# Sequence variations on a minibinder for an RNA phosphodiesterase

The target is RNA 2',3'-cyclic phosphodiesterase from Candidatus Roizmanbacteria.

Target sequence: MKLFIAIKPNTEVNQAIYQQISPLIKKYPWFELTDPNNYHITLQYIGETDKKKEIILYLKDLVKKYKSFYLFTRGMAMFSKQQLTIYVNFYREKIVEQIANELALQEGNFFPHLTVARTKISSKQQYFALQKRLAQMKIEGQIDVSKIYLLNSRTNQGKLEYEEIESFKLLK

Starting binder sequence: SPKRKIKYLFLKIQIENLNRAHANGETTLFAFFFKTGPKITVKLESEADYQYQMSQLLKLLKKNS

Predicted starting complex, target first:
């Protein structure tokens, strides 16, 4: 099993985000789109393991320390490694930062982001043009974060799926 | 202390996965900590790549033990 810990928007929020990025999709039809049903915010990658029970027991205790909260969408941005990853970003939220810091292997620059597309870029001019376009986009939405999820990443007949192993309710 | 237990478990899982990928001749591996961005995939194309990633994990393991 390839496990990770995440936040998931509901179906209505996923569809609302997908509709708002349609101008971007029309402009860049070659983007590799994330299926809206797979929209999520990763809190911590775990990887291949058989230790699911130990992780479940820890997460049951972890969620007792944190209240439910909202994440408010802000706009769009991207980062570059081997590909460009295009994402929705959020206004700062203290509780999600505290949860991510508790789960992190080392202190770092956690920021919540929801990937909507990936692409390759062939020139600096195209990169900066896309960056400027993304910076001008505003995405309206809110995620009611009342649960965190333990998910299994699998490929079924070439299709990426995120299987829910367990969900964990935060405090009200 | 519970925070150290879970981080130690996650680090042990990453070490096991790195060793399995290296032994199987895999050329990439999902990475094991947040430094930047949402996706952390590392190249594992050479013995030097493996030794670098192992040294980083062992450093973190010592820090969190």
């Amino acid at each position: 099993m390839k496990l990770f810990i995440a936040i998931k928007p509901n179906t209505e929020v996923n569809q609302a985000i997908y509709q708002q990025i349609s101008p971007l999709i029309k402009k860049y039809p070659w983007f590799e789109l994330t299926d809206p049903n797979n929209y999520h915010i990763t809190l911590q990658y775990i990887g291949e393991t058989d230790k699911k029970k130990e992780i479940i027991l820890y997460l049951k205790d972890l969620v007792k320390k944190y209240k439910s909260f909202y994440l408010f969408t802000r706009g769009m941005a991207m980062f570059s490694k081997q590909q460009l990853t295009i994402y929705v970003n959020f206004y700062r939220e203290k509780i999600v930062e505290q949860i991510a810091n508790e789960l992190a292997l080392q202190e770092g620059n956690f920021f919540p982001h929801l990937t909507v597309a990936r692409t390759k870029i062939s020139s600096k001019q195209q990169y900066f043009a896309l960056q400027k376009r993304l910076a001008q986009m505003k995405i309206e939405g809110q995620i009611d974060v009342s649960k965190i999820y333990l998910l299994n990443s699998r490929t079924n007949q070439g299709k990426l799926e995120y299987e829910e192993i367990e969900s964990f309710k935060l405090l009200k | 202390s519970p925070k150290r237990k879970i981080k130690y478990l996650f680090l042990k899982i990453q070490i096991e996965n790195l060793n399995r990928a290296h032994a199987n001749g895999e050329t990439t591996l999902f990475a094991f900590f947040f430094k930047t961005g949402p996706k952390i995939t590392v190249k594992l194309e050479s013995e030097a790549d493996y030794q670098y990633q192992m040294s980083q994990l062992l450093k973190l393991l010592k820090k969190n033990s």

All structures and outcomes here are computed rather than measured, so they are plausible but untested predictions.

## Round 1: F32V

Once F32V is introduced, the binder is predicted to bind neither more tightly nor more weakly. Phe32, in the binder's first strand, only grazes target Gln44 and Leu105, while valine rests against target Tyr45. That contact brings no clear gain, and the starting design stays.

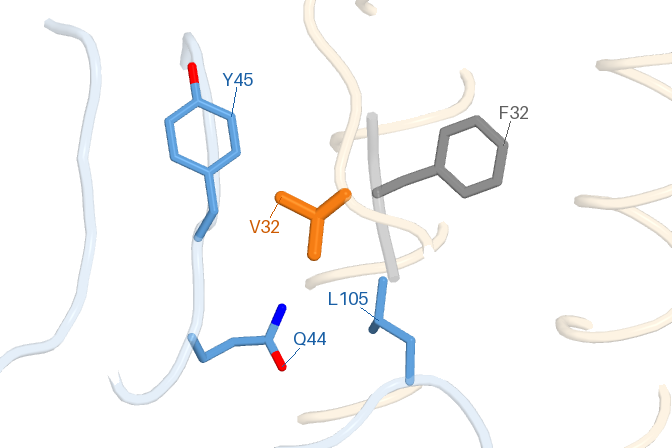
F32V with target Gln44, Tyr45 and Leu105, showing the old side chain in gray, the new one in orange and target residues in blue. Throughout, dashed lines are the polar contacts of just the one model drawn; some don't hold up in repeat predictions, and the text doesn't count them.

## Round 2: F34Q

Of the starting design and the F34Q variant, neither is predicted to be the better binder. Phe34, in a binder loop, brushes target Gln106 and Gly108, and glutamine brushes only Gln106. Neither side chain seems to contribute much, and the mutation is dropped.

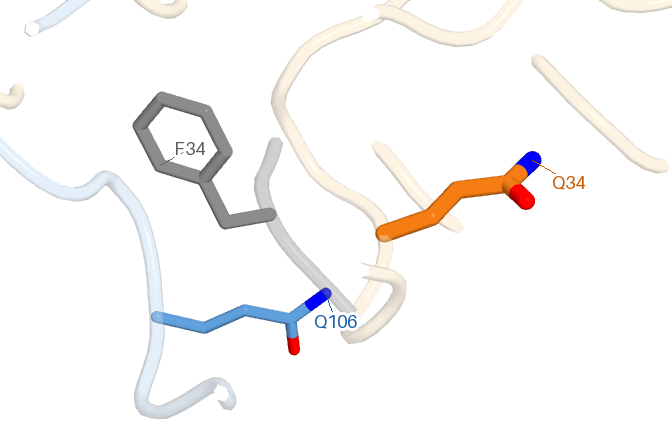
F34Q beside target Gln106, with the old binder laid onto the new pose.

## Round 3: K35R and L60S

With K35R and L60S, the modelled interaction weakens. In the binder's loop, Arg35 hydrogen-bonds to target Asn101 and the backbone of Gln106 and Gly108, where lysine made only glancing contacts. In the binder's second helix, however, serine gives up most of Leu60's packing against target Gln106. That loss may outweigh the new bonds, but the mutations are not tested separately. Neither is kept.

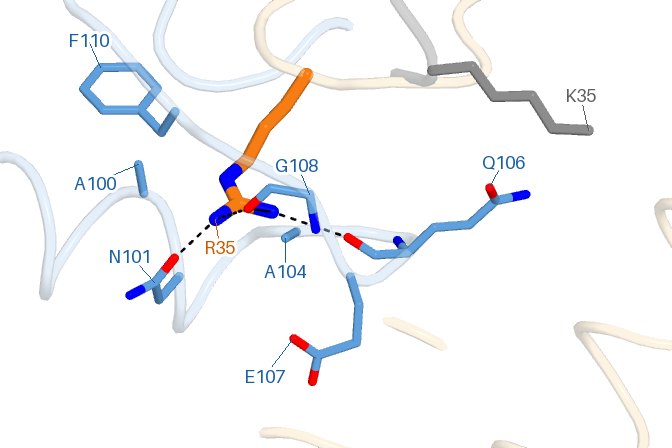
K35R near target Asn101, Gln106 and Gly108, with the old binder laid onto the new pose.

## Round 4: L11T and F34P

Together, L11T and F34P are expected to raise affinity. In the binder's first helix, Thr11 only skims target Leu105, which Leu11 packed against, and Pro34 loses even the light contacts of Phe34. The gains lie elsewhere: binder Arg20 forms a salt bridge with target Glu48, and binder Leu60 meets target Leu105. Proline may help by stiffening the loop, though neither mutation can take sole credit. Both carry forward.

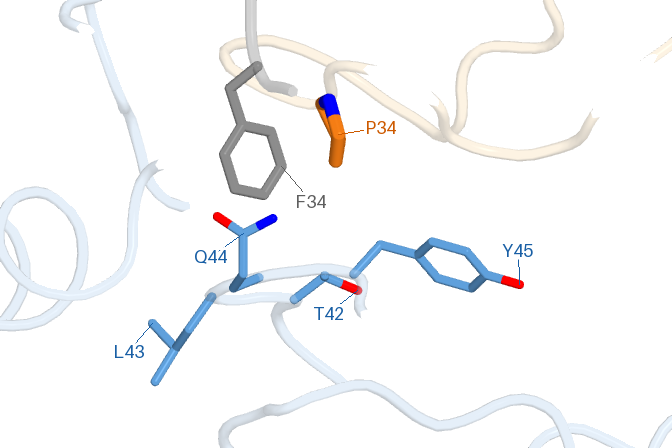
F34P with target Thr42, Leu43, Gln44 and Tyr45.

## Round 5: K3T

The K3T change is neutral for predicted binding. Near the start of the binder's first helix, threonine keeps lysine's packing against target Glu102 and adds a hydrogen bond to it. Such a bond may do little more than replace one with water. Lys3 stays.

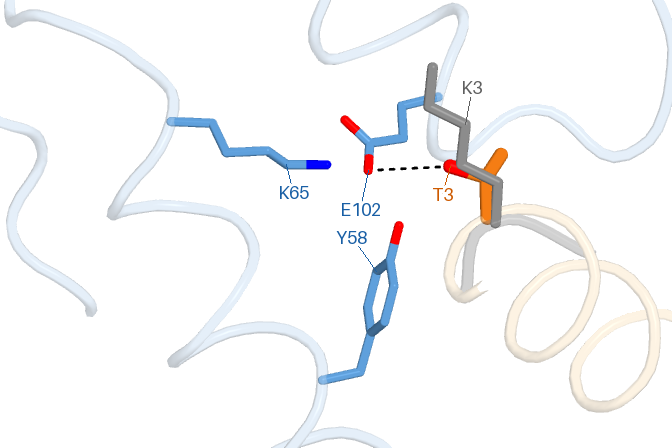
K3T with target Tyr58, Lys65 and Glu102.

## Round 6: F32A

Once F32A is introduced, the design becomes a tighter binder in the model. Phe32 was hardly reaching target Leu105, whereas alanine sits against target Tyr45 and its backbone hydrogen-bonds to target Gln44. Valine also reached Tyr45, without benefit, so the gain may come from how the strand settles against the target. Ala32 joins the best design so far.

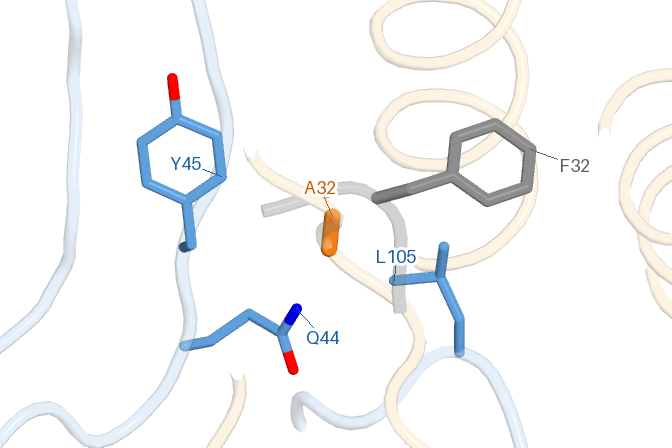
F32A with target Gln44, Tyr45 and Leu105.

## Round 7: I13W

Between the best design so far and its I13W variant, the prediction favors the former by a wide margin. Ile13, in the binder's first helix, nestles against target Ile46 and Thr49. Tryptophan may be too bulky for that spot, but the variant cannot be placed reliably on the target, so its contacts are unknown. Ile13 stays.

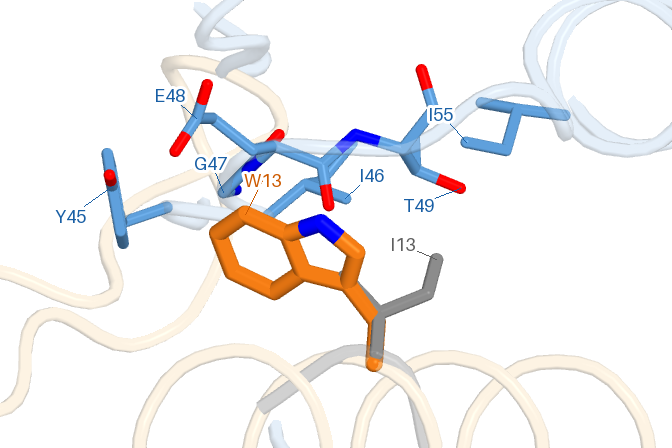
I13W near target Ile46, Thr49 and Ile55, with the variant laid onto the earlier design's pose.

## Round 8: K7I and A32L

Once K7I and A32L are introduced, the computed interaction weakens. Lys7, in the binder's first helix, hydrogen-bonds to the backbone of target Asn101 and Ala104. An isoleucine side chain cannot do this, and it leans on target Leu105 instead. Binder Leu32 also loses alanine's hold on target Gln44 and Tyr45. Either loss could be responsible, and both mutations are discarded.

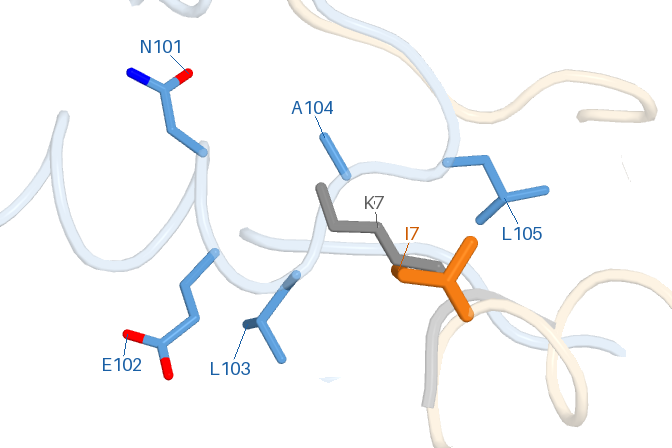
K7I with target Asn101, Ala104 and Leu105.

## Round 9: P38Q

P38Q is expected to raise affinity greatly. Pro38, in the binder's second strand, lies against target Phe79, Phe111 and His113. Glutamine keeps the His113 contact, packs against target Thr42 and hydrogen-bonds to its backbone. Binder Pro34 also gains a backbone bond with target Leu105, and binder Phe10 reaches target Leu103.

Glutamine offers a polar amide and restores the backbone NH that proline lacks, which plausibly suits a strand lying beside a target strand. The mutation carries forward.

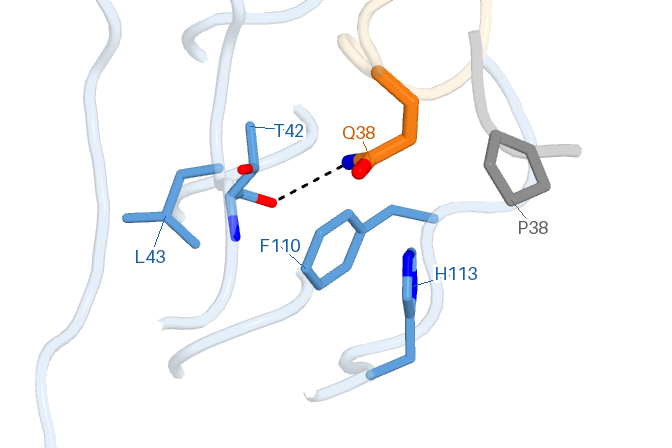
P38Q near target Thr42 and His113, with the old binder laid onto the new pose.

## Round 10: F33D and P34F

The pairing of F33D and P34F is neutral for modelled binding. Binder position 33, in the first strand, has no lasting target contact as either residue. Phe34 preserves proline's backbone hydrogen bonds with target Leu105 and Gln106, while its packing shifts from Gln106 to Leu105. Proline is apparently not essential for those bonds. Neither mutation is kept.

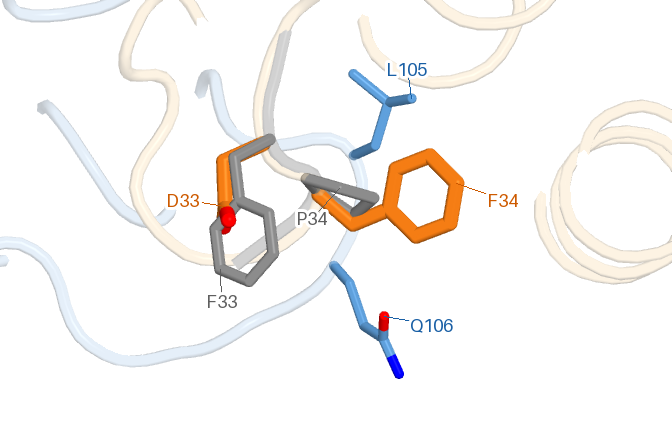
P34F and F33D with target Leu105 and Gln106.

## Round 11: A32M

With A32M, the binder is predicted to hold on about as tightly as before. Flexible methionine keeps alanine's contact with target Tyr45 and extends to Ile46 and Leu105, so this position need not be small. Binder Gln14 loses its hydrogen bond to the backbone of target Ile46, perhaps offsetting the extra packing. Ala32 stays.

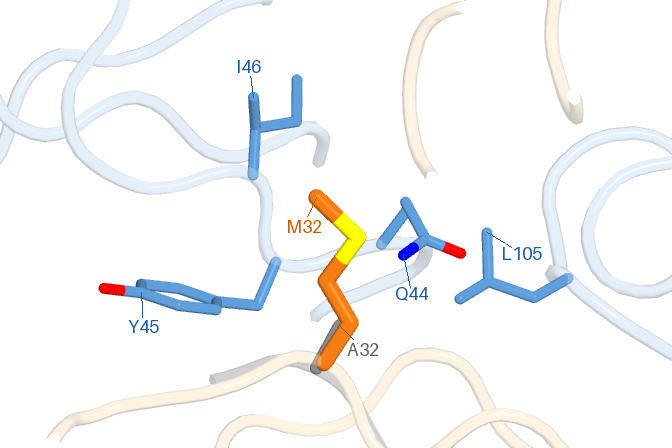
A32M with target Gln44, Tyr45, Ile46 and Leu105.

## Round 12: F30E and K39M

Of the best design so far and the variant with F30E and K39M, neither has a predicted edge. These positions, one on each binder strand, lie against target Tyr45 both before and after. Glu30 adds a hydrogen bond to Tyr45 and a salt bridge with target Lys2, but the cost of pulling charges from water may cancel the benefit. Both mutations are left behind.

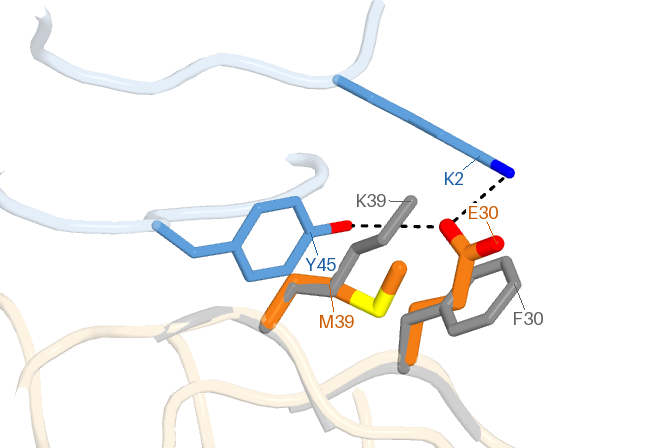
F30E and K39M with target Lys2 and Tyr45.

## Round 13: F30M

Once F30M is introduced, the modelled interaction persists at about the same strength. Methionine takes over phenylalanine's contact with target Tyr45, suggesting that binder position 30 does not need an aromatic ring. Phe30 is retained.

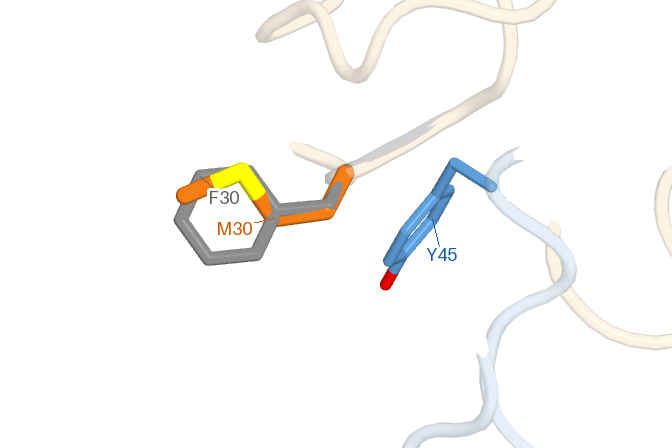
F30M beside target Tyr45.

## Round 14: K63M

K63M is expected to leave affinity intact. Lys63, in the binder's second helix, makes no consistent contact with the target, and methionine just brushes target Gln106. The position appears peripheral, and Lys63 stays.

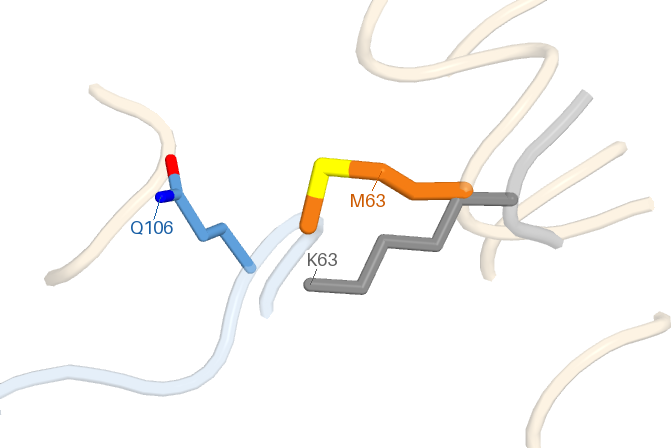
K63M beside target Gln106.

## Round 15: P34Y

The P34Y change badly hurts predicted binding. Tyrosine loses proline's backbone hydrogen bonds with target Leu105 and Gln106, leaving only a faint touch on Gln106. Next door, binder Lys35 loses its backbone bond with target Asn109. This unpairing of the loop probably explains the drop. Phenylalanine was tolerated alongside F33D, though, and the contacts do not reveal why tyrosine differs. Pro34 stays.

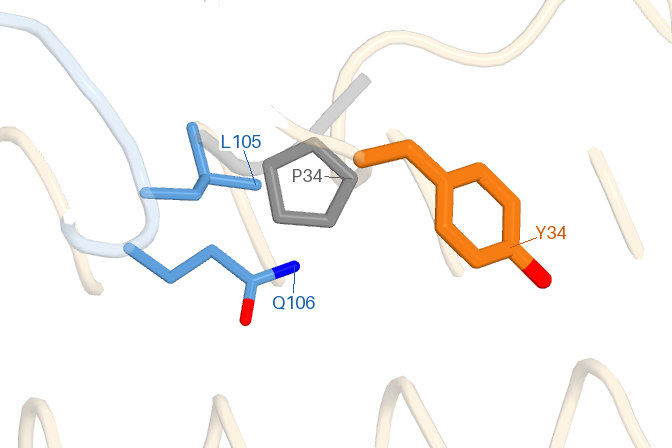
P34Y with target Leu105 and Gln106.

## Round 16: T11R and A32G

With T11R and A32G, the design becomes a much weaker binder in the model. Arg11 packs against target Leu105 more fully than threonine did, but Gly32 lacks the methyl group to rest on target Tyr45. Binder Lys7 and Gln14 also lose hydrogen bonds to the backbone of target Glu102 and Ile46, respectively. Glycine may loosen the strand, or arginine may displace the helix. Both are dropped.

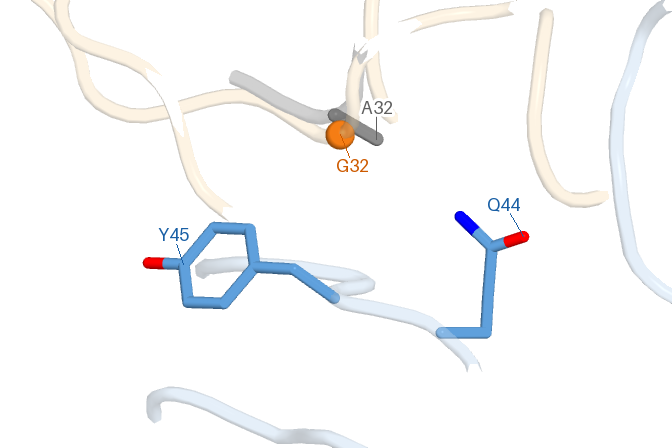
A32G with target Gln44 and Tyr45.

## Round 17: P2A and I13H

Of the best design so far and the variant with P2A and I13H, the former is predicted to bind far better. The variant has no dependable docked structure to inspect. In the binder's first helix, Pro2 only grazed target Tyr58, while Ile13 fitted against target Ile46 and Thr49. Given the I13W result, the more polar histidine ring is the likelier cause, although it is not tested alone. Neither mutation is kept.

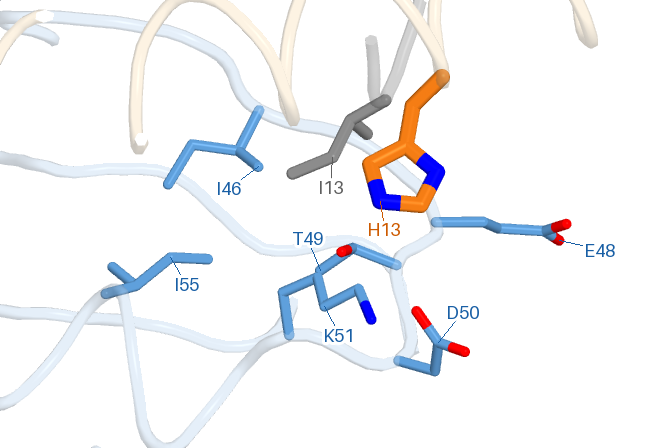
I13H with target Ile46, Thr49, Lys51 and Ile55.

## The resulting design

The best design overall comes from round 9. It carries L11T, F32A, F34P and P38Q, and is predicted to bind far better than the start.

Final sequence: SPKRKIKYLFTKIQIENLNRAHANGETTLFAAFPKTGQKITVKLESEADYQYQMSQLLKLLKKNS

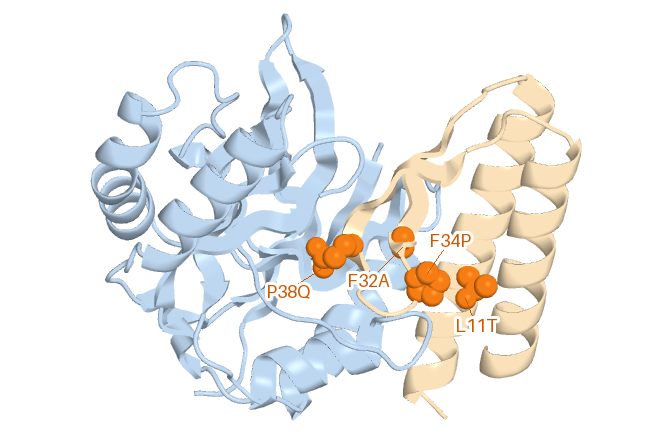
The final complex, with the target in pale blue, the binder in pale orange and side chains that differ from the start as orange spheres.

## What this target wants from a binder

The predictions favor a first helix with a hydrophobic face: binder Ile6 against target Tyr58, Phe10 against target Ile46, Ile55 and Leu103, and Ile13 against target Ile46 and Thr49. Polar residues flank it, with binder Lys7, Gln14 and Asn17 bonding to the target's backbone and Arg20 pairing with target Glu48. Of these positions, only 7 and 13 are varied, so the case for the others rests on contacts alone.

Along the target strand from Thr42 to Tyr45, the model prefers glutamine over proline at binder position 38, and alanine or methionine at 32. It also favors a binder loop whose backbone at positions 34 and 35 pairs with target Leu105, Gln106 and Asn109, with binder Leu60 packed against Leu105 and Gln106. Binder positions 3, 30, 33, 39 and 63 tolerate the substitutions tried.

The predictions argue most clearly against tryptophan at binder position 13 and tyrosine at 34. Histidine at 13, glycine or leucine at 32, arginine at 11, and the loss of Lys7 or Leu60 are also suspect, though each appears only in a double mutant. Extra hydrogen bonds or salt bridges do not by themselves guarantee better predicted binding.